# Reshaping a helical minibinder against an AraC family transcriptional regulator

The target is an AraC family transcriptional regulator from Bacillota, or possibly one domain of it.

Target sequence: MNMIESFNQTIDYLESQLTGDIDEKKVAQLSGYSYAMFSRIFSIFTGITLSEYLRYRRMTEAGLELRSSRIKVLDLALKYGYDSPDSFTAAFKSFHVFTPSEVRKGQPFVPFLN

Starting binder: SKQAELEKLVKELDKIREKSDKLMDKHLKKIEKVKAAGGSEEEILKVLEEQDKKNEKNVKRRAAVREEYKKVAQ

Predicted starting complex, target first:
């Protein structure tokens, strides 16, 4: 497997785990690097840290889910690892400018594109 | 309109992502060549540093466009 394929396969794994825990051993297996080295490579290629990427992707998926379902904000907060609706709403608004309720009603949300 | 301006900014973010992706593909191919030649992890890190320098403009531009998006959305 070439470097492009290994890197993309690792990104696909991360994308499958947006609502779960990242298994660092799986990242190392897929990428061919330790988790620490992969995280460094990731930040050099993308310009943001791996943890920022995951946070941005989770917020984008939360915005999409609000628009496509009737999920309660509490359940969405728990799904993405927040311990309260208030902390989720604050983080969501900080990222998207609008609250989860406003996005559900049709206000835009900020897509993460890289 | 506000909506039209937001859509324009999203299109700009997409263009920046395309430029960054092209740089990444180029440097991943360089890393493949270094590995095939028996190159060290240090040599791979050198290629990554080159990518970081060349991608710096895209990173700064992306941040600026995202800030403008937030201002318009406000």
């Amino acid at each position: 497997m070439n470097m492009i394929e290994s890197f993309n396969q690792t990104i696909d794994y991360l994308e499958s785990q947006l609502t779960g825990d990242i298994d660092e051993k799986k990242v190392a297996q897929l990428s061919g690097y330790s988790y620490a080295m992969f995280s460094r490579i990731f930040s050099i290629f993308t310009g943001i840290t791996l943890s920022e990427y995951l946070r941005y992707r989770r917020m984008t998926e939360a915005g999409l889910e609000l628009r496509s379902s009737r999920i309660k904000v509490l359940d969405l907060a728990l799904k993405y690892g927040y311990d309260s609706p208030d902390s989720f709403t604050a983080a969501f608004k900080s990222f998207h400018v609008f609250t989860p309720s406003e996005v559900r009603k049709g206000q835009p949300f900020v897509p993460f594109l890289n | 309109s506000k909506q039209a301006e937001l859509e324009k900014l999203v299109k700009e973010l997409d263009k920046i992502r395309e430029k960054s992706d092209k740089l990444m593909d180029k440097h991943l191919k360089k890393i493949e060549k270094v590995k095939a030649a028996g190159g060290s992890e240090e040599e791979i890190l050198k290629v990554l540093e080159e990518q970081d320098k060349k991608n710096e403009k895209n990173v700064k531009r992306r941040a600026a466009v995202r800030e403008e998006y937030k201002k318009v959305a406000q």

Every structure and every effect on binding described here comes from computation rather than experiment.

## Mutant 1: L28F and Y69L

Once L28F and Y69L are introduced, the design is predicted to bind more weakly than its parent, the starting binder. Helix 1 gains an aromatic ring and helix 2 loses one. Neither sequence can be placed reliably on the target, so we have no contacts to explain the loss.

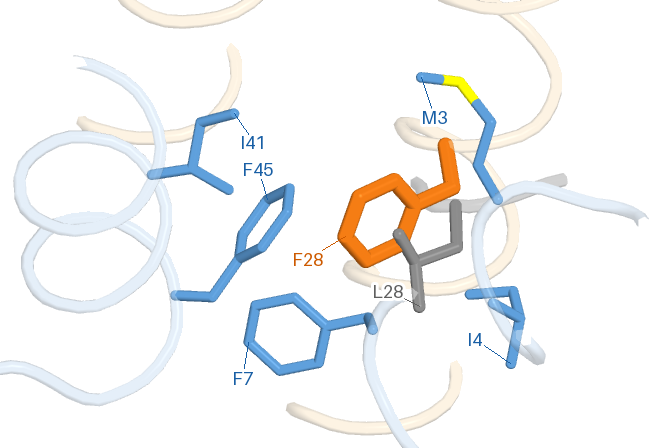
L28F near target M3, I4, F7, I41 and F45, with the old side chain gray, the new one orange and the target residues blue. In every panel, a dashed line is a polar contact in that particular model; the description keeps to bonds found in a majority of the models.

## Mutant 2: K29R and A63S

Under K29R and A63S, predicted affinity holds roughly steady. Arginine preserves a positive charge on helix 1, and serine adds a hydroxyl on helix 2. The binding mode remains uncertain, and neither replacement is kept.

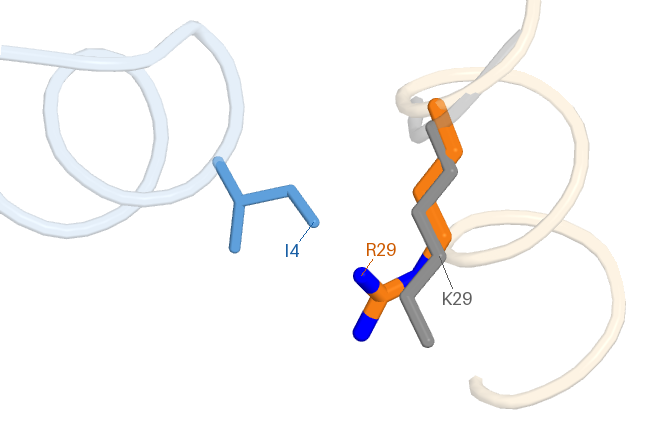
K29R beside target I4.

## Mutant 3: L28M and Y69V

The computed verdict on L28M with Y69V is a loss of binding. Methionine is more flexible than leucine, and valine is much smaller than tyrosine. Without a dependable complex, we cannot say which matters, and the parent stays.

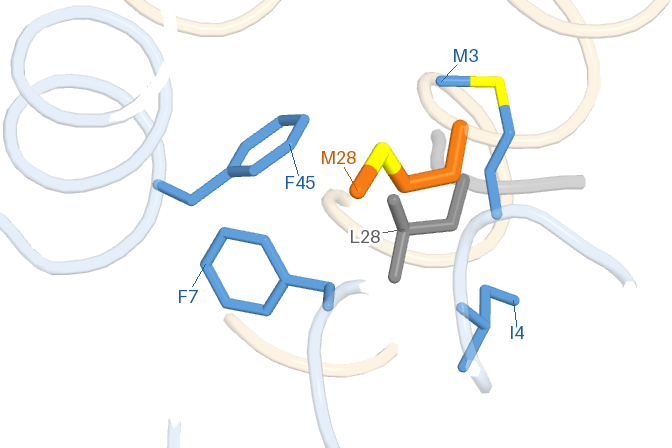
L28M near target M3, I4, F7 and F45.

## Mutant 4: L48K and N55T

For the mutant carrying L48K and N55T, modelled binding is weaker than the parent's. Helix 2 trades a hydrophobic side chain for a charged one and an amide for a β-branched alcohol. The docking is still too uncertain to supply a reason, and both are dropped.

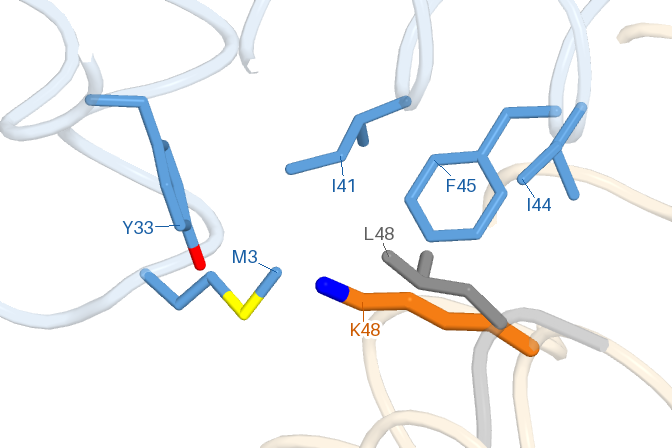
L48K near target M3, Y33, I41, I44 and F45.

## Mutant 5: V10I and E32D

The binder with V10I and E32D is predicted to outbind the parent, and takes its place. We now have a credible complex. Binder I10 rests against target P111, while D32, further along helix 1, contacts target N2 and M3 and hydrogen-bonds to the M3 backbone.

Isoleucine offers the proline ring more nonpolar surface, and a short carboxylate suits the exposed amides at the start of a target helix. Either could contribute, since they arrive together.

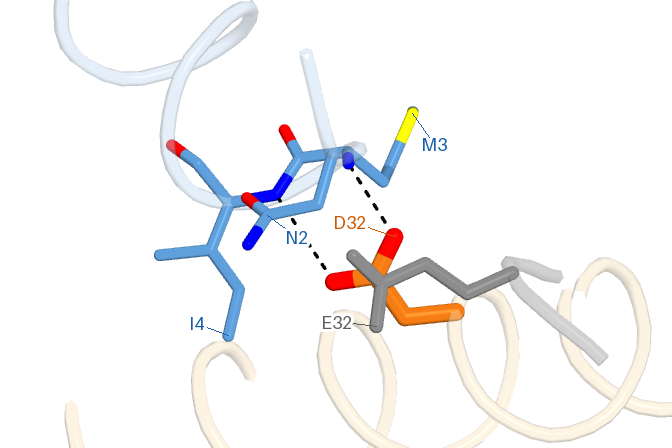
E32D beside target N2, M3 and I4.

## Mutant 6: Y69F

With Y69F, predicted affinity falls, so tyrosine stays. Phenylalanine retains the packing against target V97 and V110 and adds target F98, while binder L48 picks up target I41. The hydroxyl appears useful on this ring, but the contacts do not show why.

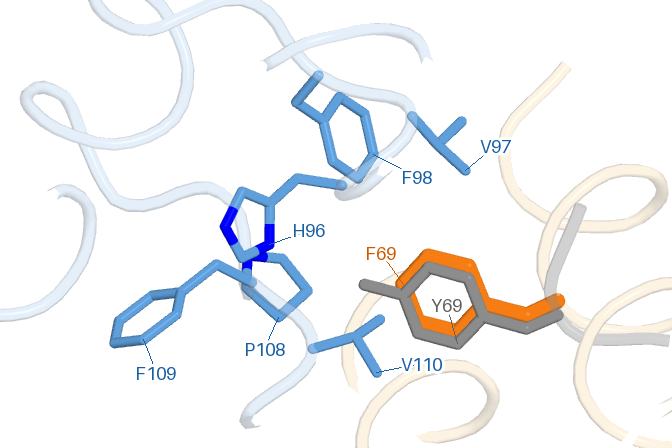
Y69F among target H96, V97, F98, P108, F109 and V110.

## Mutant 7: A63E and Y69K

Once A63E and Y69K are in place, the design becomes a far weaker binder in the model and is set aside. In the parent, A63 has no persistent partner and Y69 lies against target V97 and V110, whereas the mutant has no reliable placement at all. A charge facing those valines is a plausible cause, although the new glutamate may contribute.

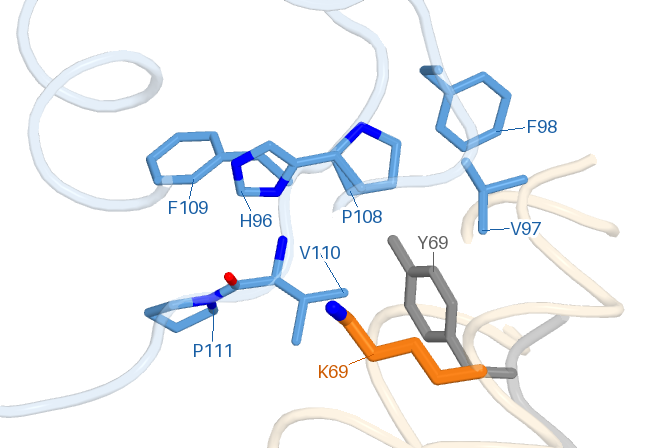
Y69K laid onto the parent's pose, near target V97, F98, V110 and their neighbours.

## Mutant 8: M24I and D25F

Under M24I and D25F, computed affinity goes up, and this mutant becomes the parent. Binder M24 touches target F7 and F45, whereas I24 meets target F45 and T46. Binder D25 only grazes target I4, but F25 packs against it. Elsewhere, binder Q3 loses target P108.

An aromatic ring should suit an isoleucine neighbour better than a carboxylate does, though its effect cannot be separated from that of I24.

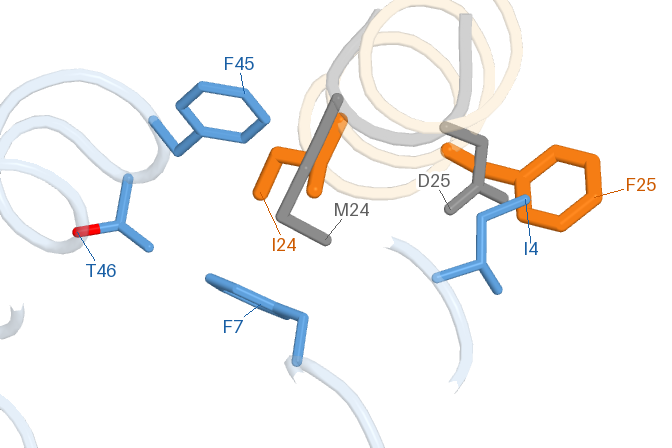
M24I and D25F with target I4, F7, F45 and T46.

## Mutant 9: L45W

The prediction for L45W is a gain in binding, and it is carried forward. Leucine makes no lasting contact from this spot on helix 2, but tryptophan reaches target M37, R40 and I44. Binder L48 also gains target I41 and I44. The large indole probably spans a gap that leucine cannot, seating this stretch against the target helix.

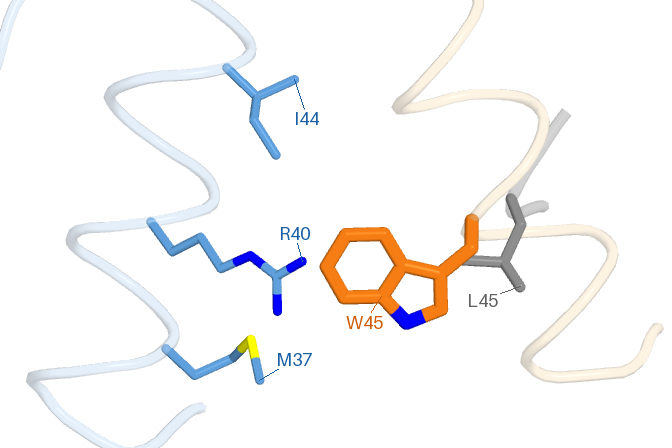
L45W with target M37, R40 and I44.

## Mutant 10: R66K and Y69Q

For R66K combined with Y69Q, predicted binding is far weaker than the parent's, and the pair is discarded. Binder R66 packs against target F95 and hydrogen-bonds to its backbone, while Y69 covers target V97 and V110. Neither new residue holds a contact, and the binder docks differently.

Lysine keeps the charge but lacks arginine's flat, hydrogen-bonding guanidinium, and glutamine lacks the ring. Either loss might loosen this end.

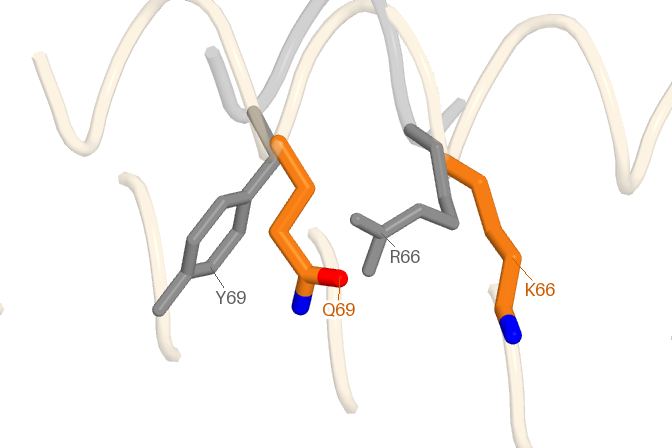
R66K and Y69Q, with the parent laid onto the new pose and no target residue near enough to draw.

## Mutant 11: L6I and I10V

The binder with L6I and I10V is expected to underperform the parent, which is retained. Binder L6 touches target F98 and P108, but I6 keeps only P108. Binder V10 still meets target P111, while L48 loses target I41. Both replacements are conservative, which suggests that shape and reach matter here as well as hydrophobicity.

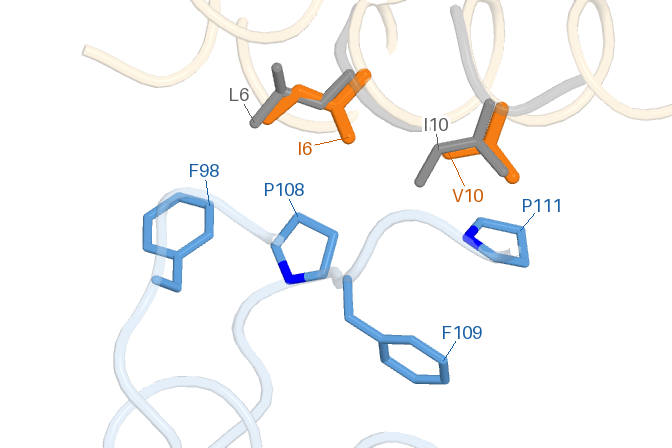
L6I and I10V with target F98, P108, F109 and P111.

## Mutant 12: K35P and R62N

With K35P and R62N, modelled affinity stays about where it was, and the parent is unchanged. Binder K35 merely brushes target M3 and Y33, as R62 does target T46, G47 and I48. Their replacements make no consistent contact.

Binder R17 also loses target L113, and binder N55 loses its hydrogen bond to the target F45 backbone. The contacts do not explain why these losses, and a proline in a helix, cost so little.

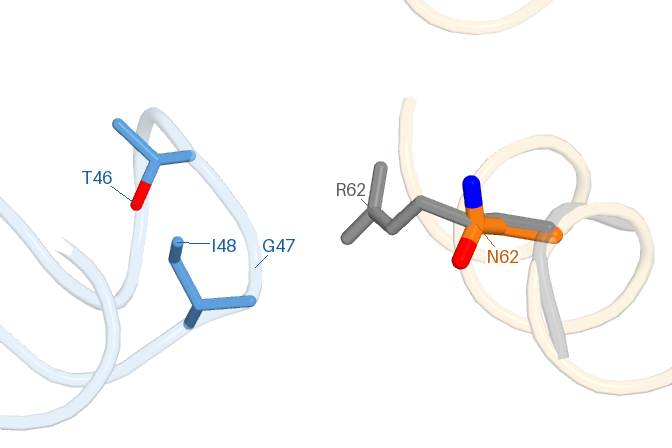
R62N near target T46, G47 and I48.

## Mutant 13: D52R and Y69M

Once D52R and Y69M are introduced, predicted binding is neither tighter nor weaker, and the pair is not adopted. Binder position 52 packs against target I44 with either charge. Binder M69 only skims target V97 and V110, where tyrosine sits closely. Methionine may be a passable nonpolar substitute, or R52 may offset its cost.

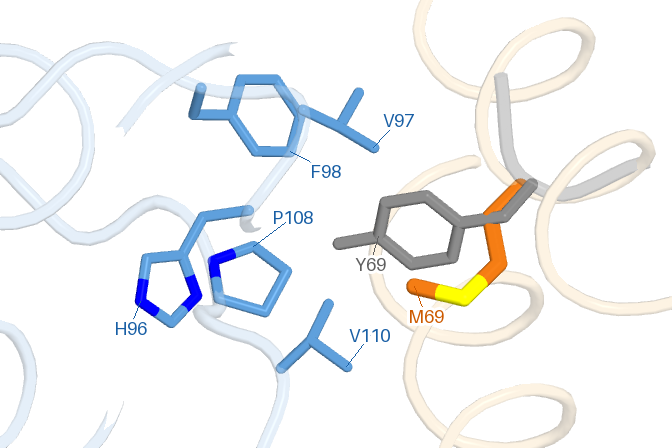
Y69M with target H96, V97, F98, P108 and V110.

## Mutant 14: L48T and R66E

Under L48T and R66E, predicted affinity goes down sharply, so the parent stands. The mutant has no trustworthy binding mode. Threonine shrinks the nonpolar surface that binder L48 presents to target I41, I44 and F45, and glutamate cannot donate binder R66's hydrogen bond to the target F95 backbone. Both ends of the interface are altered, and either could be responsible.

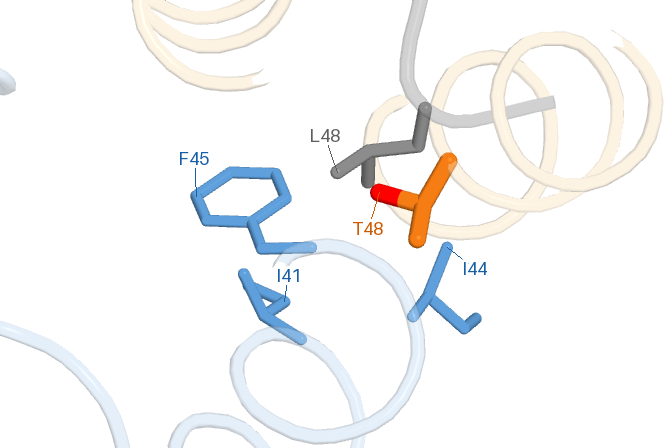
L48T with target I41, I44 and F45.

## Mutant 15: Q51H and D52R

The computed result for Q51H with D52R is a gain in binding, giving us a new parent. Like the glutamine, binder H51 packs against target F45 and hydrogen-bonds to its backbone. Binder R52 touches target I44 more lightly than aspartate does. Binder W45 gains target I41, while I24 loses target T46 and I31 loses target F45.

A rigid imidazole may hold the hydrogen bond better. However, D52R is never tested alone, so histidine cannot take sole credit.

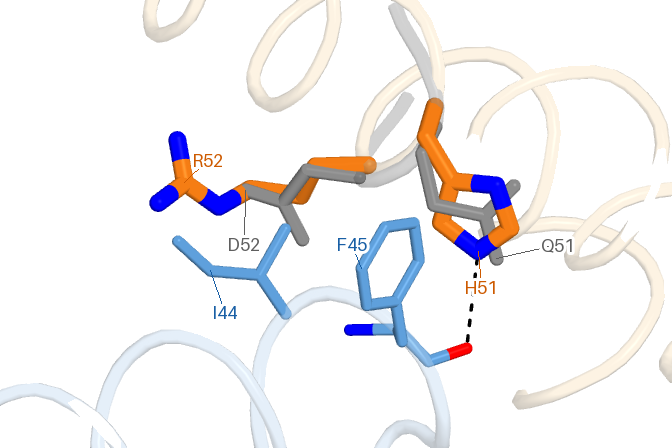
Q51H and D52R beside target I44 and F45.

## Mutant 16: D32E and W45F

For the D32E and W45F mutant, modelled binding is weaker than the parent's, and neither is kept. Binder D32 hydrogen-bonds to the backbone of target M3 and I4. Glutamate preserves the packing but bonds to target N2 instead. Binder F45 reaches only target M37, giving up tryptophan's contacts with target R40, I41 and I44. The acid seems too long and the ring too small, though their shares of the loss are unknown.

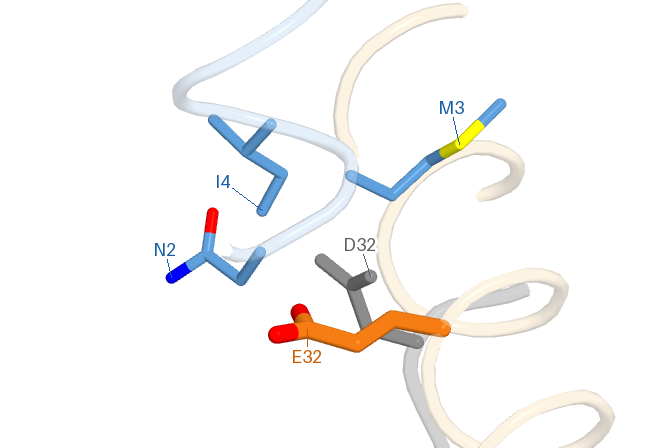
D32E beside target N2, M3 and I4.

## Mutant 17: E68A

The binder with E68A roughly matches the parent in predicted binding. Neither side chain engages the target steadily, which probably explains the indifference. Binder H51 gains a contact with target I44 to no evident benefit, and E68 stays.

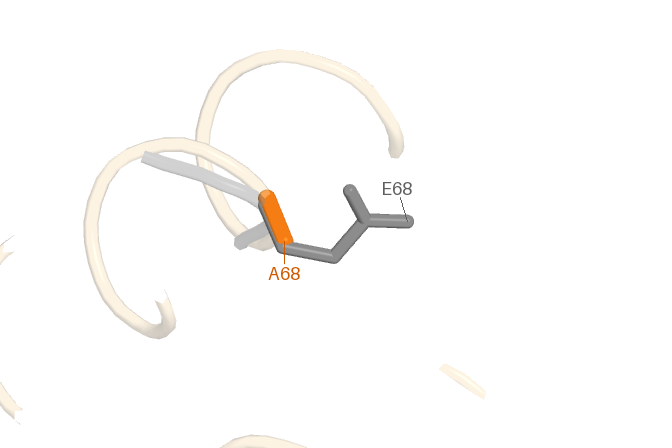
E68A, with no target residue near enough to draw.

## Mutant 18: R17H and I24P

With R17H and I24P, predicted affinity falls steeply, and both are rejected. Binder R17 reaches target L113 and N114, whereas histidine keeps only L113. Binder P24 still touches target F45, but D32 loses its bond to the target I4 backbone and W45 loses target I41.

These distant losses suggest that proline distorts helix 1, perhaps more here than at position 35, nearer its end. The shorter histidine may add to the cost.

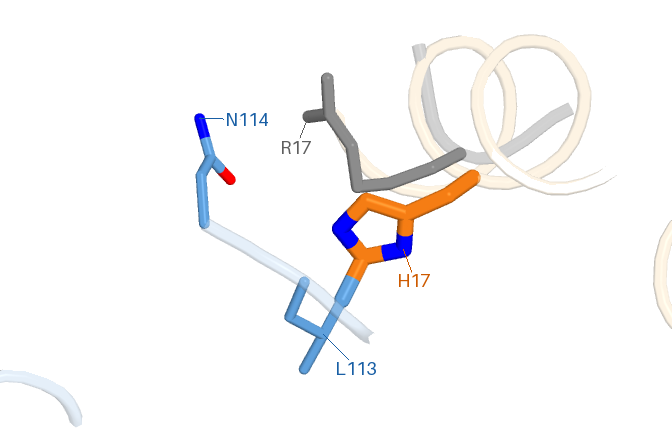
R17H beside target L113 and N114.

## What this target wants from a binder

The best design is mutant 15, which carries V10I, M24I, D25F, E32D, L45W, Q51H and D52R. It has a confidently modelled interface and is predicted to bind far better than the start.

Final binder: SKQAELEKLIKELDKIREKSDKLIFKHLKKIDKVKAAGGSEEEIWKVLEEHRKKNEKNVKRRAAVREEYKKVAQ

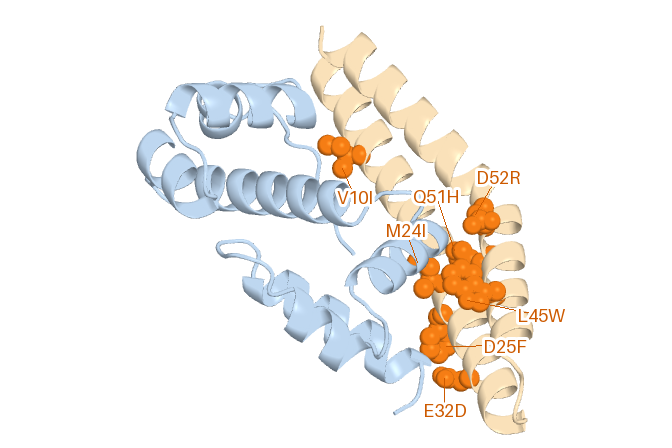
The whole final complex, with the target pale blue, the binder pale orange and side chains that differ from the start as orange spheres.

The predictions favor a long, mostly hydrophobic face secured by hydrogen bonds to the target's backbone. Along the target helix from M37 to T46, they favor tryptophan at binder position 45, the one gain traced to a single replacement. Nonpolar binder I24, L28 and L48 surround target F45, while binder H51 and R62 bond to the backbone of target F45 and T46, respectively. H51 is favored in company with R52.

At the target's N terminus, the favored combination is a short acid at binder position 32 for the backbone of target M3 and I4, with binder F25, L28, K29 and I31 packing alongside.

Toward the target's C terminus, the preferred binder places L6 and I10 against target P108 and P111, the long R17 against target L113 and N114, and R66 on the target F95 backbone. Binder Y69 covers target V97 and V110, with A73 against target V97 and F98. No mutant that replaces Y69 improves predicted binding, and only the one containing methionine holds level.

The predictions argue against replacing R66, putting polar or charged residues at binder position 48, placing lysine or glutamine at 69, shrinking W45, lengthening D32 or introducing proline at 24. Each of these cautions rests on paired replacements, so the individual costs remain inferred.